# A minibinder against a bacterial acyl dehydratase

The starting design was a 74-residue minibinder that laid its first strand alongside a strand of its target, a bacterial acyl dehydratase, while its helices and loops met the target's N-terminal loop and the surface nearby. All structures and outcomes described here were computed, so each verdict reflects a modelled interface rather than an experiment.

Target sequence: MTGTPPLETPPLSERYFDDYVPGLAAVSAPVEVTEAAIVAFATAFDPHAMHVDPEAAREGEFGGLIASGWHTTALMMRLLVDTFLNPAASIASPGVDELRWHRPVRPGDVLRGRFSVLSATPSRSKPDRGLVRIGIELVNQDEELVMSQTMLVLQRRRPAVGGG

Starting design: GVKIFMIIGGKEYNLSEISVEENVEAMKEFVLSLSPEEQEEYKEVFKDRKGKAPSSSPNWKEFIFMIAEWLENQ

Binder Lys3, Phe5 and Ile7 formed backbone hydrogen bonds with target Val27, Ala25 and Gly23, respectively. Binder Glu12 and Asp48 made salt bridges to target Arg114 and Arg157. Several binder side chains gathered around target Leu7, including Trp60 in the third helix, which also reached target Pro10, Val21 and Leu24.

Each mutant was compared with the parent sequence, meaning the best design up to that point. All edits refer to the binder.

## The second helix and the loop beyond it

The edit p.Pro54Glu left predicted binding about the same. The backbone of this loop proline had hydrogen-bonded to target Arg158, whereas the glutamate found no lasting partner. Elsewhere, binder Glu21 came to rest on target Thr4. An acid near the arginine apparently offered no net advantage, and the parent sequence was kept.

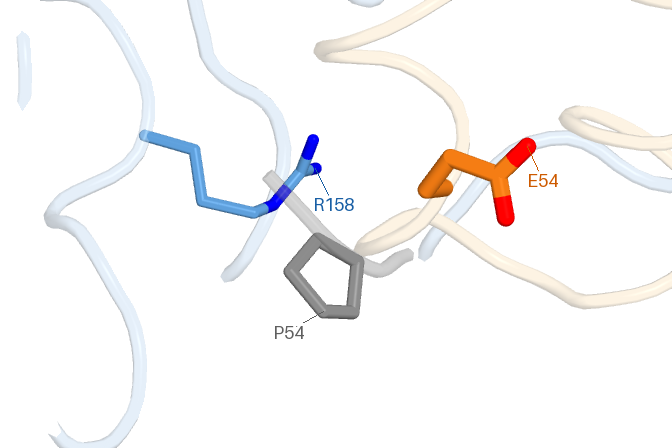
The p.Pro54Glu edit near target Arg158, with the old side chain in gray, the new one in orange and target residues in blue. In every panel, a dashed line is a polar contact in that particular model; the text goes by what most predictions agree on, which may be fewer bonds.

Next door, p.Ser55Asp was neither favored nor disfavored by the calculation, and was not adopted. The serine had only grazed target Pro10, Asp19 and Arg158, and the aspartate made no consistent contact. Binder Glu12 lost its salt bridge and Trp60 its contact with target Glu8, with little apparent cost.

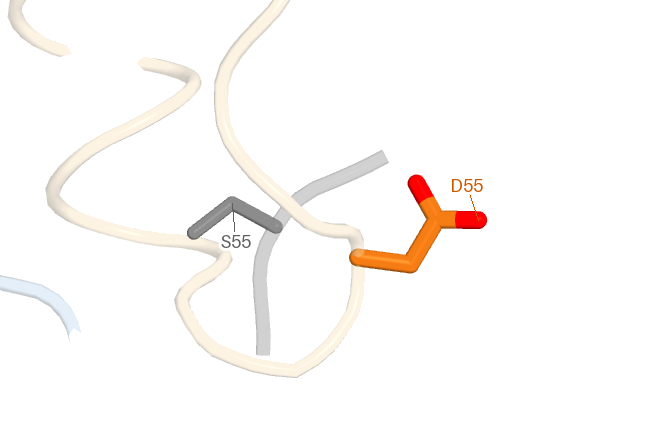
The p.Ser55Asp edit, with the old binder laid onto the new pose and no target residue near enough to draw.

The mutant combining p.Asp48Glu and p.Ser57His was predicted to bind far worse and was discarded. Asp48, in the second helix, had lain against target Pro122 while pairing with Arg157. The loop residue Ser57 had hydrogen-bonded to the backbone of target Glu8 and touched Thr9 and Pro10. The mutant could not be placed reliably on the target. A longer acid or a bulky ring may have fitted poorly, but their effects could not be separated.

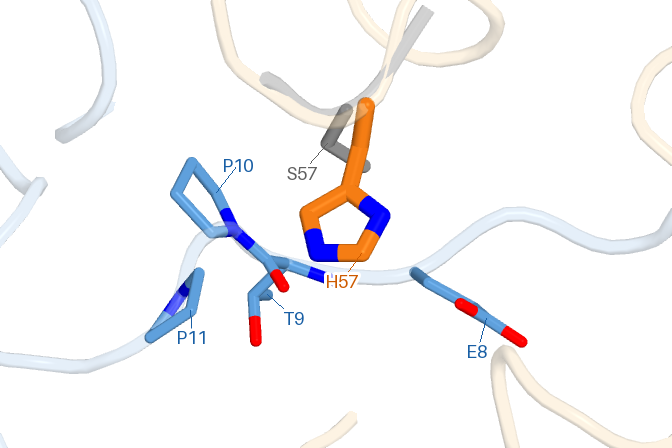
The p.Ser57His edit beside target Glu8, Thr9, Pro10 and Pro11.

## The paired strand

In the first strand, p.Phe5Leu was predicted to strengthen binding. The phenylalanine had spread across target Ala25, Ala26 and Val27. Leucine kept the backbone hydrogen bond to Ala25 but rested on that residue alone, and binder Trp60 lost contact with target Glu8. Fewer contacts did not explain the gain, although a smaller hydrophobic side chain may have let the strands settle together more easily. This mutant became the parent sequence.

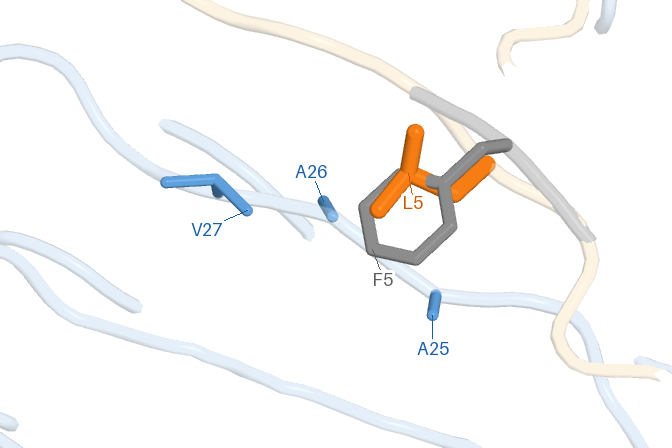
The p.Phe5Leu edit against target Ala25, Ala26 and Val27.

Together, p.Met6Phe and p.Pro54Ala gave a much poorer predicted binder. Met6 had lain over target Gly23 and Leu24, and phenylalanine extended this contact to Val21. Pro54 had touched target Pro10 and Arg158 in this parent sequence; alanine kept Pro10 and gained a backbone hydrogen bond to Asp19. The added contacts gave no account of the decline. A rigid ring at the strand or a more flexible loop might have been responsible, and neither edit was kept.

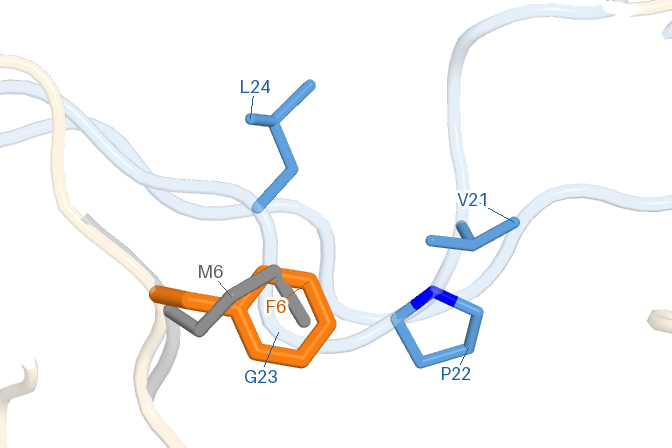
The p.Met6Phe edit beside target Val21, Pro22, Gly23 and Leu24.

On its own, p.Met6Ser was strongly disfavored by the calculation and was dropped. Serine hydrogen-bonded to the backbone of target Gly23 but gave up the methionine's packing on Gly23 and Leu24, and binder Leu15 lost its backbone bond to target Leu7. New contacts from binder Leu5 and Arg49 did not compensate. The position probably needed nonpolar coverage, which a flexible methionine could supply without the bulk of a ring.

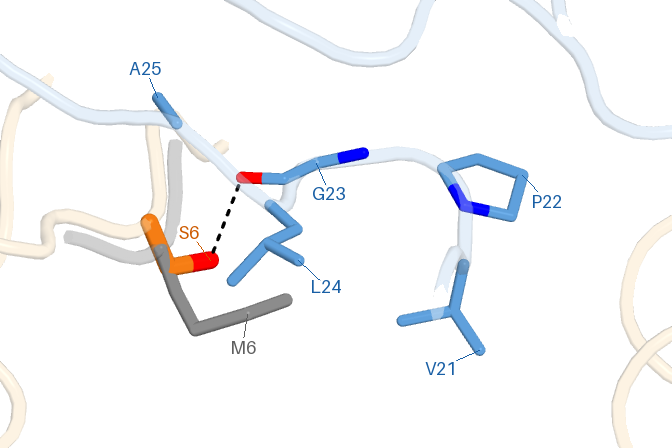
The p.Met6Ser edit beside the target segment from Val21 to Ala25.

## The binder's N-terminus and third helix

The mutant carrying p.Gly1Ser and p.Asn59Leu was predicted to bind better. Like the glycine, the terminal serine only brushed the target around Val27 to Ala29 and Arg112. In the third helix, Asn59 had hydrogen-bonded to the backbone of target Pro5 and Pro6 and touched Leu7, whereas leucine lay against Pro5. Binder Ile18 gained a backbone hydrogen bond to target Leu7, Ser19 met target Thr4, and Trp60 regained target Glu8. A nonpolar side chain plausibly suited this proline-rich stretch, but neither edit could be credited alone. Both entered the parent sequence.

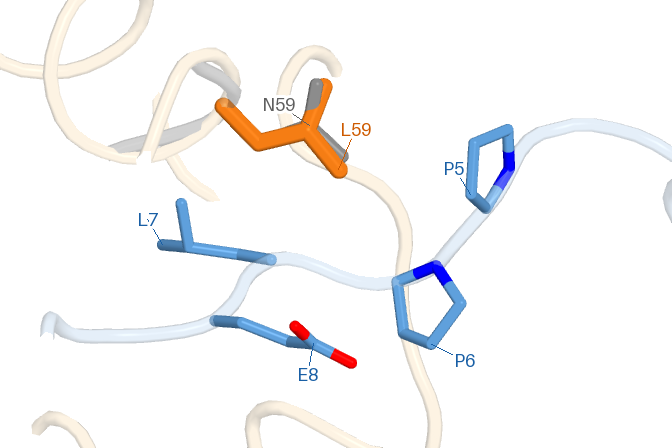
The p.Asn59Leu edit beside target Pro5, Pro6, Leu7 and Glu8.

Further along that helix, p.Ile67Met yielded a better predicted binder and was also carried forward. Neither residue made a sustained contact with the target, and binder Val20 and Phe63 lost their packing on target Leu7. The contacts left the gain unexplained, though methionine may have altered how the binder's own helices fitted together.

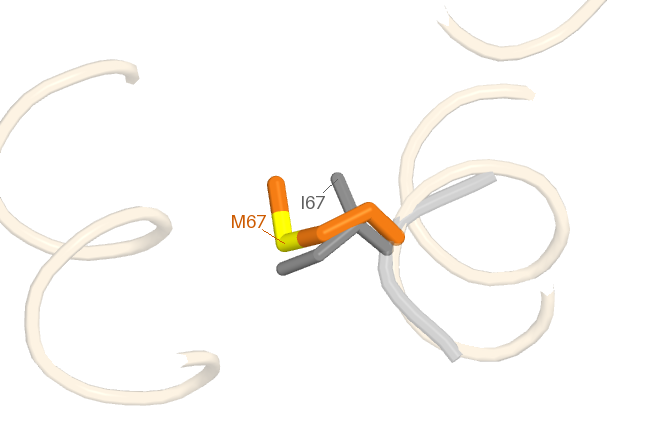
The p.Ile67Met edit, with no target residue close enough to be drawn.

## Charged and nonpolar patches across the interface

In the second helix, p.Asp48Trp was predicted to weaken binding. Tryptophan lay against target Phe17, Pro122 and Arg157 and made a backbone hydrogen bond with Arg157, but it could not replace the aspartate's salt bridge. Binder Lys52 also lost its contacts with target Asp18 and Arg158. Charge pairing seemed to matter more here than added nonpolar surface, and the aspartate stayed.

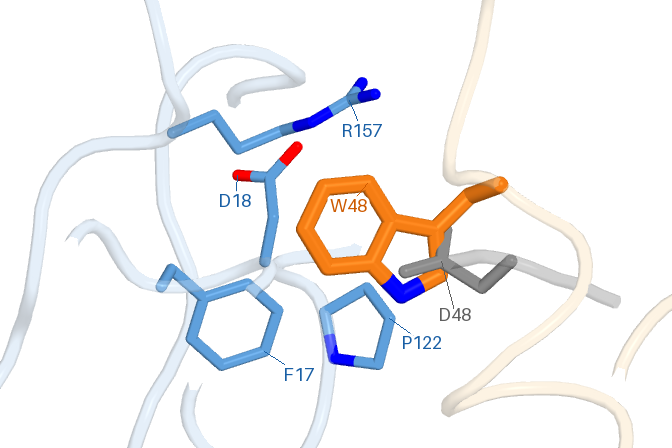
The p.Asp48Trp edit among target Phe17, Asp18, Pro122 and Arg157.

The pair p.Ser1Ala and p.Leu15Tyr was predicted to bind much worse and was set aside. Alanine reduced the already faint terminal contact to target Val27 alone. In its loop, Leu15 had both packed against target Leu7 and formed a backbone hydrogen bond with it; tyrosine touched Leu7 and Thr9 but lacked that bond. Binder Val2, Met6 and Asp48 also lost contacts. The larger ring may have displaced the target's loop, although a contribution from the alanine could not be excluded.

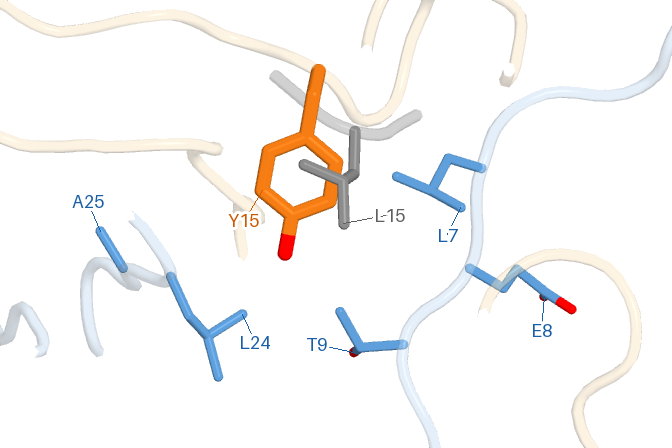
The p.Leu15Tyr edit near target Leu7, Glu8, Thr9, Leu24 and Ala25.

Combining p.Glu12Gln with p.Trp60Gln was heavily disfavored by the calculation. Glu12, in the second strand, had paired with target Arg114. Trp60 had spanned target Leu7 through Pro10, Val21 and Leu24 while hydrogen-bonding to the backbone of Asp19. No dependable arrangement of the complex emerged for the mutant, which was rejected. It had lost both a charge and a broad aromatic surface, so this comparison could not apportion the effect.

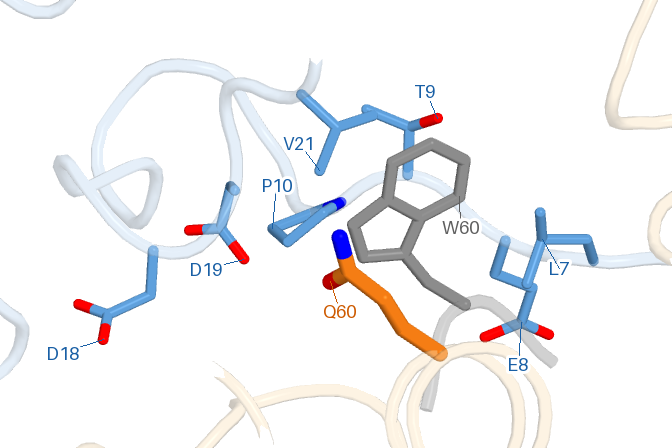
The p.Trp60Gln edit among target Leu7 through Pro10, Asp18, Asp19 and Val21.

## The helices and the target's N-terminal region

In the first helix, p.Glu21Tyr made little difference to predicted binding. Both side chains merely skimmed target Thr4, suggesting a peripheral position with little preference between an acid and a ring. Binder Val20 regained target Leu7 while binder Val45 left target Val21. The parent sequence was unchanged.

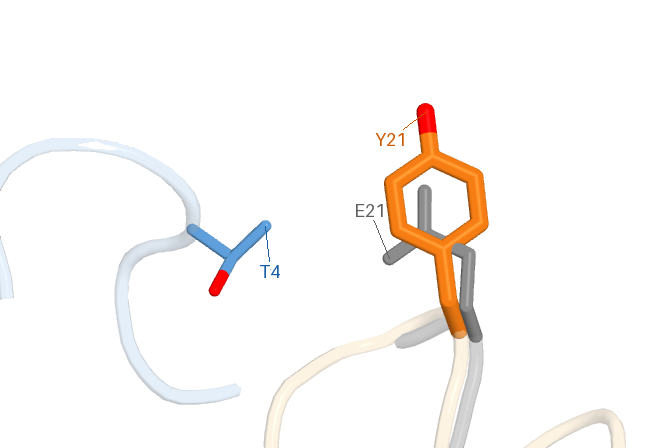
The p.Glu21Tyr edit near target Thr4.

The single edit p.Trp60Asp was predicted to weaken binding severely and was not kept. Without the indole bridging target Leu7, Pro10, Val21 and Leu24, the binder had no convincing position on the target. Aspartate probably left these nonpolar residues uncovered while placing negative charge near target Glu8 and Asp19. Loss of the ring could likewise have sufficed to explain the earlier glutamine mutant.

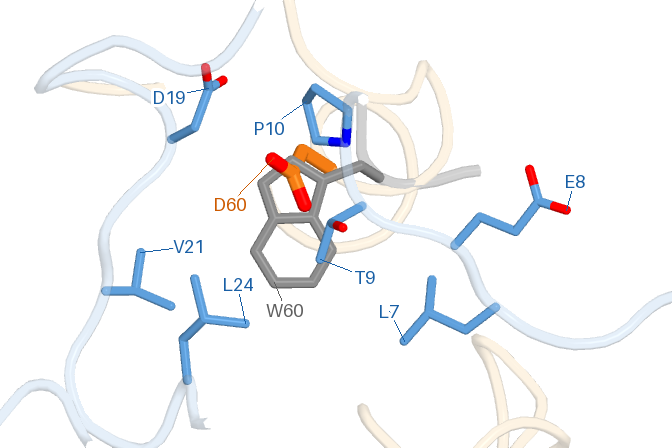
The p.Trp60Asp mutant laid onto the earlier design's pose, with target Leu7 through Pro10, Asp19, Val21 and Leu24.

With p.Met27Leu, also in the first helix, predicted binding was essentially unchanged. Methionine had only just reached target Pro22, leucine had no persistent contact, and binder Val45 lost its contact with target Val21. This conservative exchange apparently lay too far out to matter and was not retained.

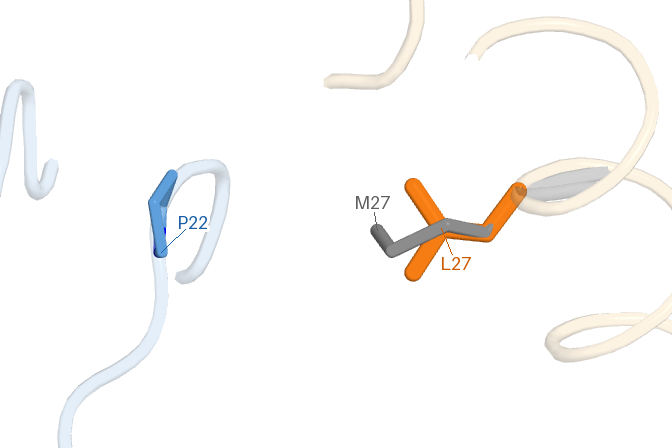
The p.Met27Leu edit near target Pro22.

The mutant with p.Asn23Leu and p.Ala53Leu was predicted to bind about as well as the parent sequence, which remained in place. At position 23 in the first helix, leucine rested on target Leu7 as asparagine had. At loop position 53, alanine had grazed target Asp19 and Arg158, and leucine grazed only Arg158. Binder Ile18 lost its backbone bond to target Leu7, while Ser57 gained a hydrogen bond to the backbone of target Thr9. The extra hydrophobicity brought no evident net benefit.

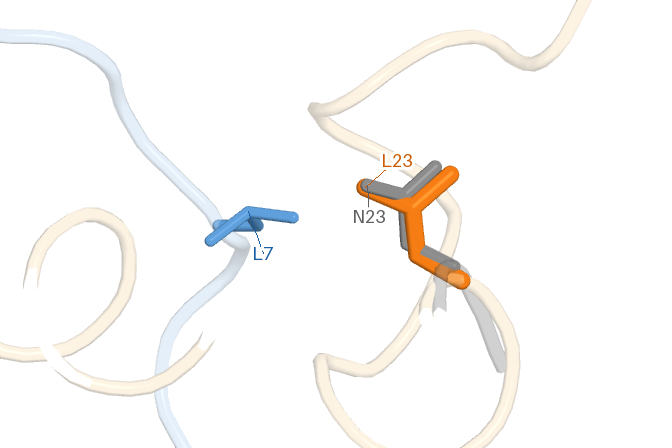
The p.Asn23Leu edit beside target Leu7.

In the loop before the first helix, p.Ile18Trp produced a far poorer predicted binder and was rejected. The backbone hydrogen bond to target Leu7 persisted, and binder Val20 and Phe63 even regained contact with that residue. These contacts offered no explanation; the large ring may instead have strained the binder's own packing.

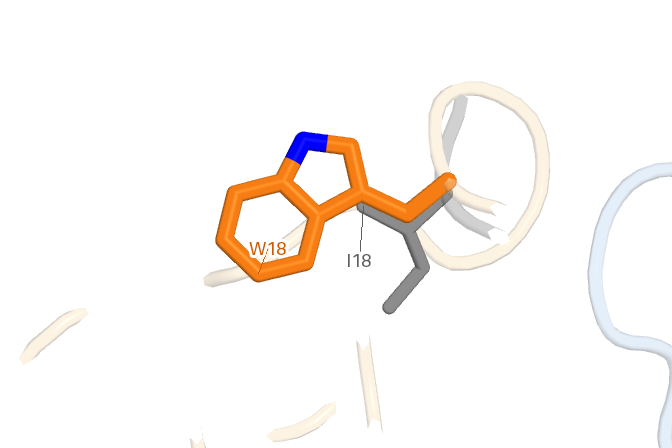
The p.Ile18Trp edit, with no target residue near enough to be shown.

## The interface as a whole

The best design carried p.Gly1Ser, p.Phe5Leu, p.Asn59Leu and p.Ile67Met. It was predicted to bind far better than the starting design, and its interface was modelled with confidence.

Final design: SVKILMIIGGKEYNLSEISVEENVEAMKEFVLSLSPEEQEEYKEVFKDRKGKAPSSSPLWKEFIFMMAEWLENQ

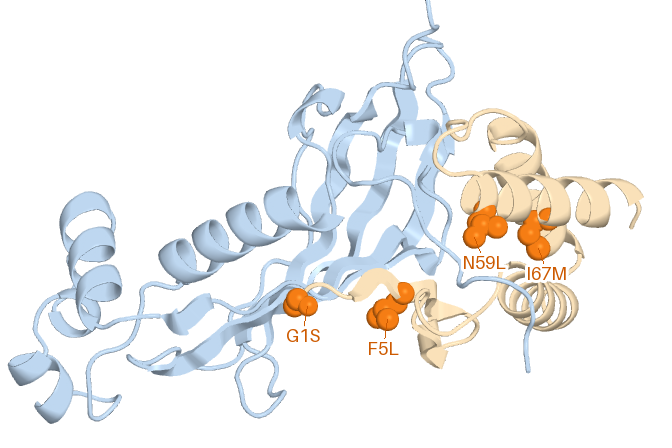
The whole final complex, with the target in pale blue, the binder in pale orange and side chains that differ from the start as orange spheres.

Against this target, the predictions favored backbone pairing of binder residues 3, 5 and 7 with target Val27, Ala25 and Gly23, with leucine preferred to phenylalanine at binder position 5 and methionine retained at 6. They favored tryptophan at binder position 60 to cover target Leu7, Pro10, Val21 and Leu24, and a short acid at 48 facing target Arg157. Aliphatic residues at binder positions 15 and 18 accompanied backbone bonds to target Leu7. Leucine at 59 was favored in combination with serine at 1, as was methionine at 67, away from the target.

The calculation disfavored small polar replacements at binder positions 6 and 60 and tryptophan at 18 or 48. It also disfavored mutants with rings at 6, 15 or 57, although each of those carried a second edit. The edits tried at binder positions 21, 23, 27, 53 and 55 changed little, and extra contacts alone were no dependable guide to better predicted binding.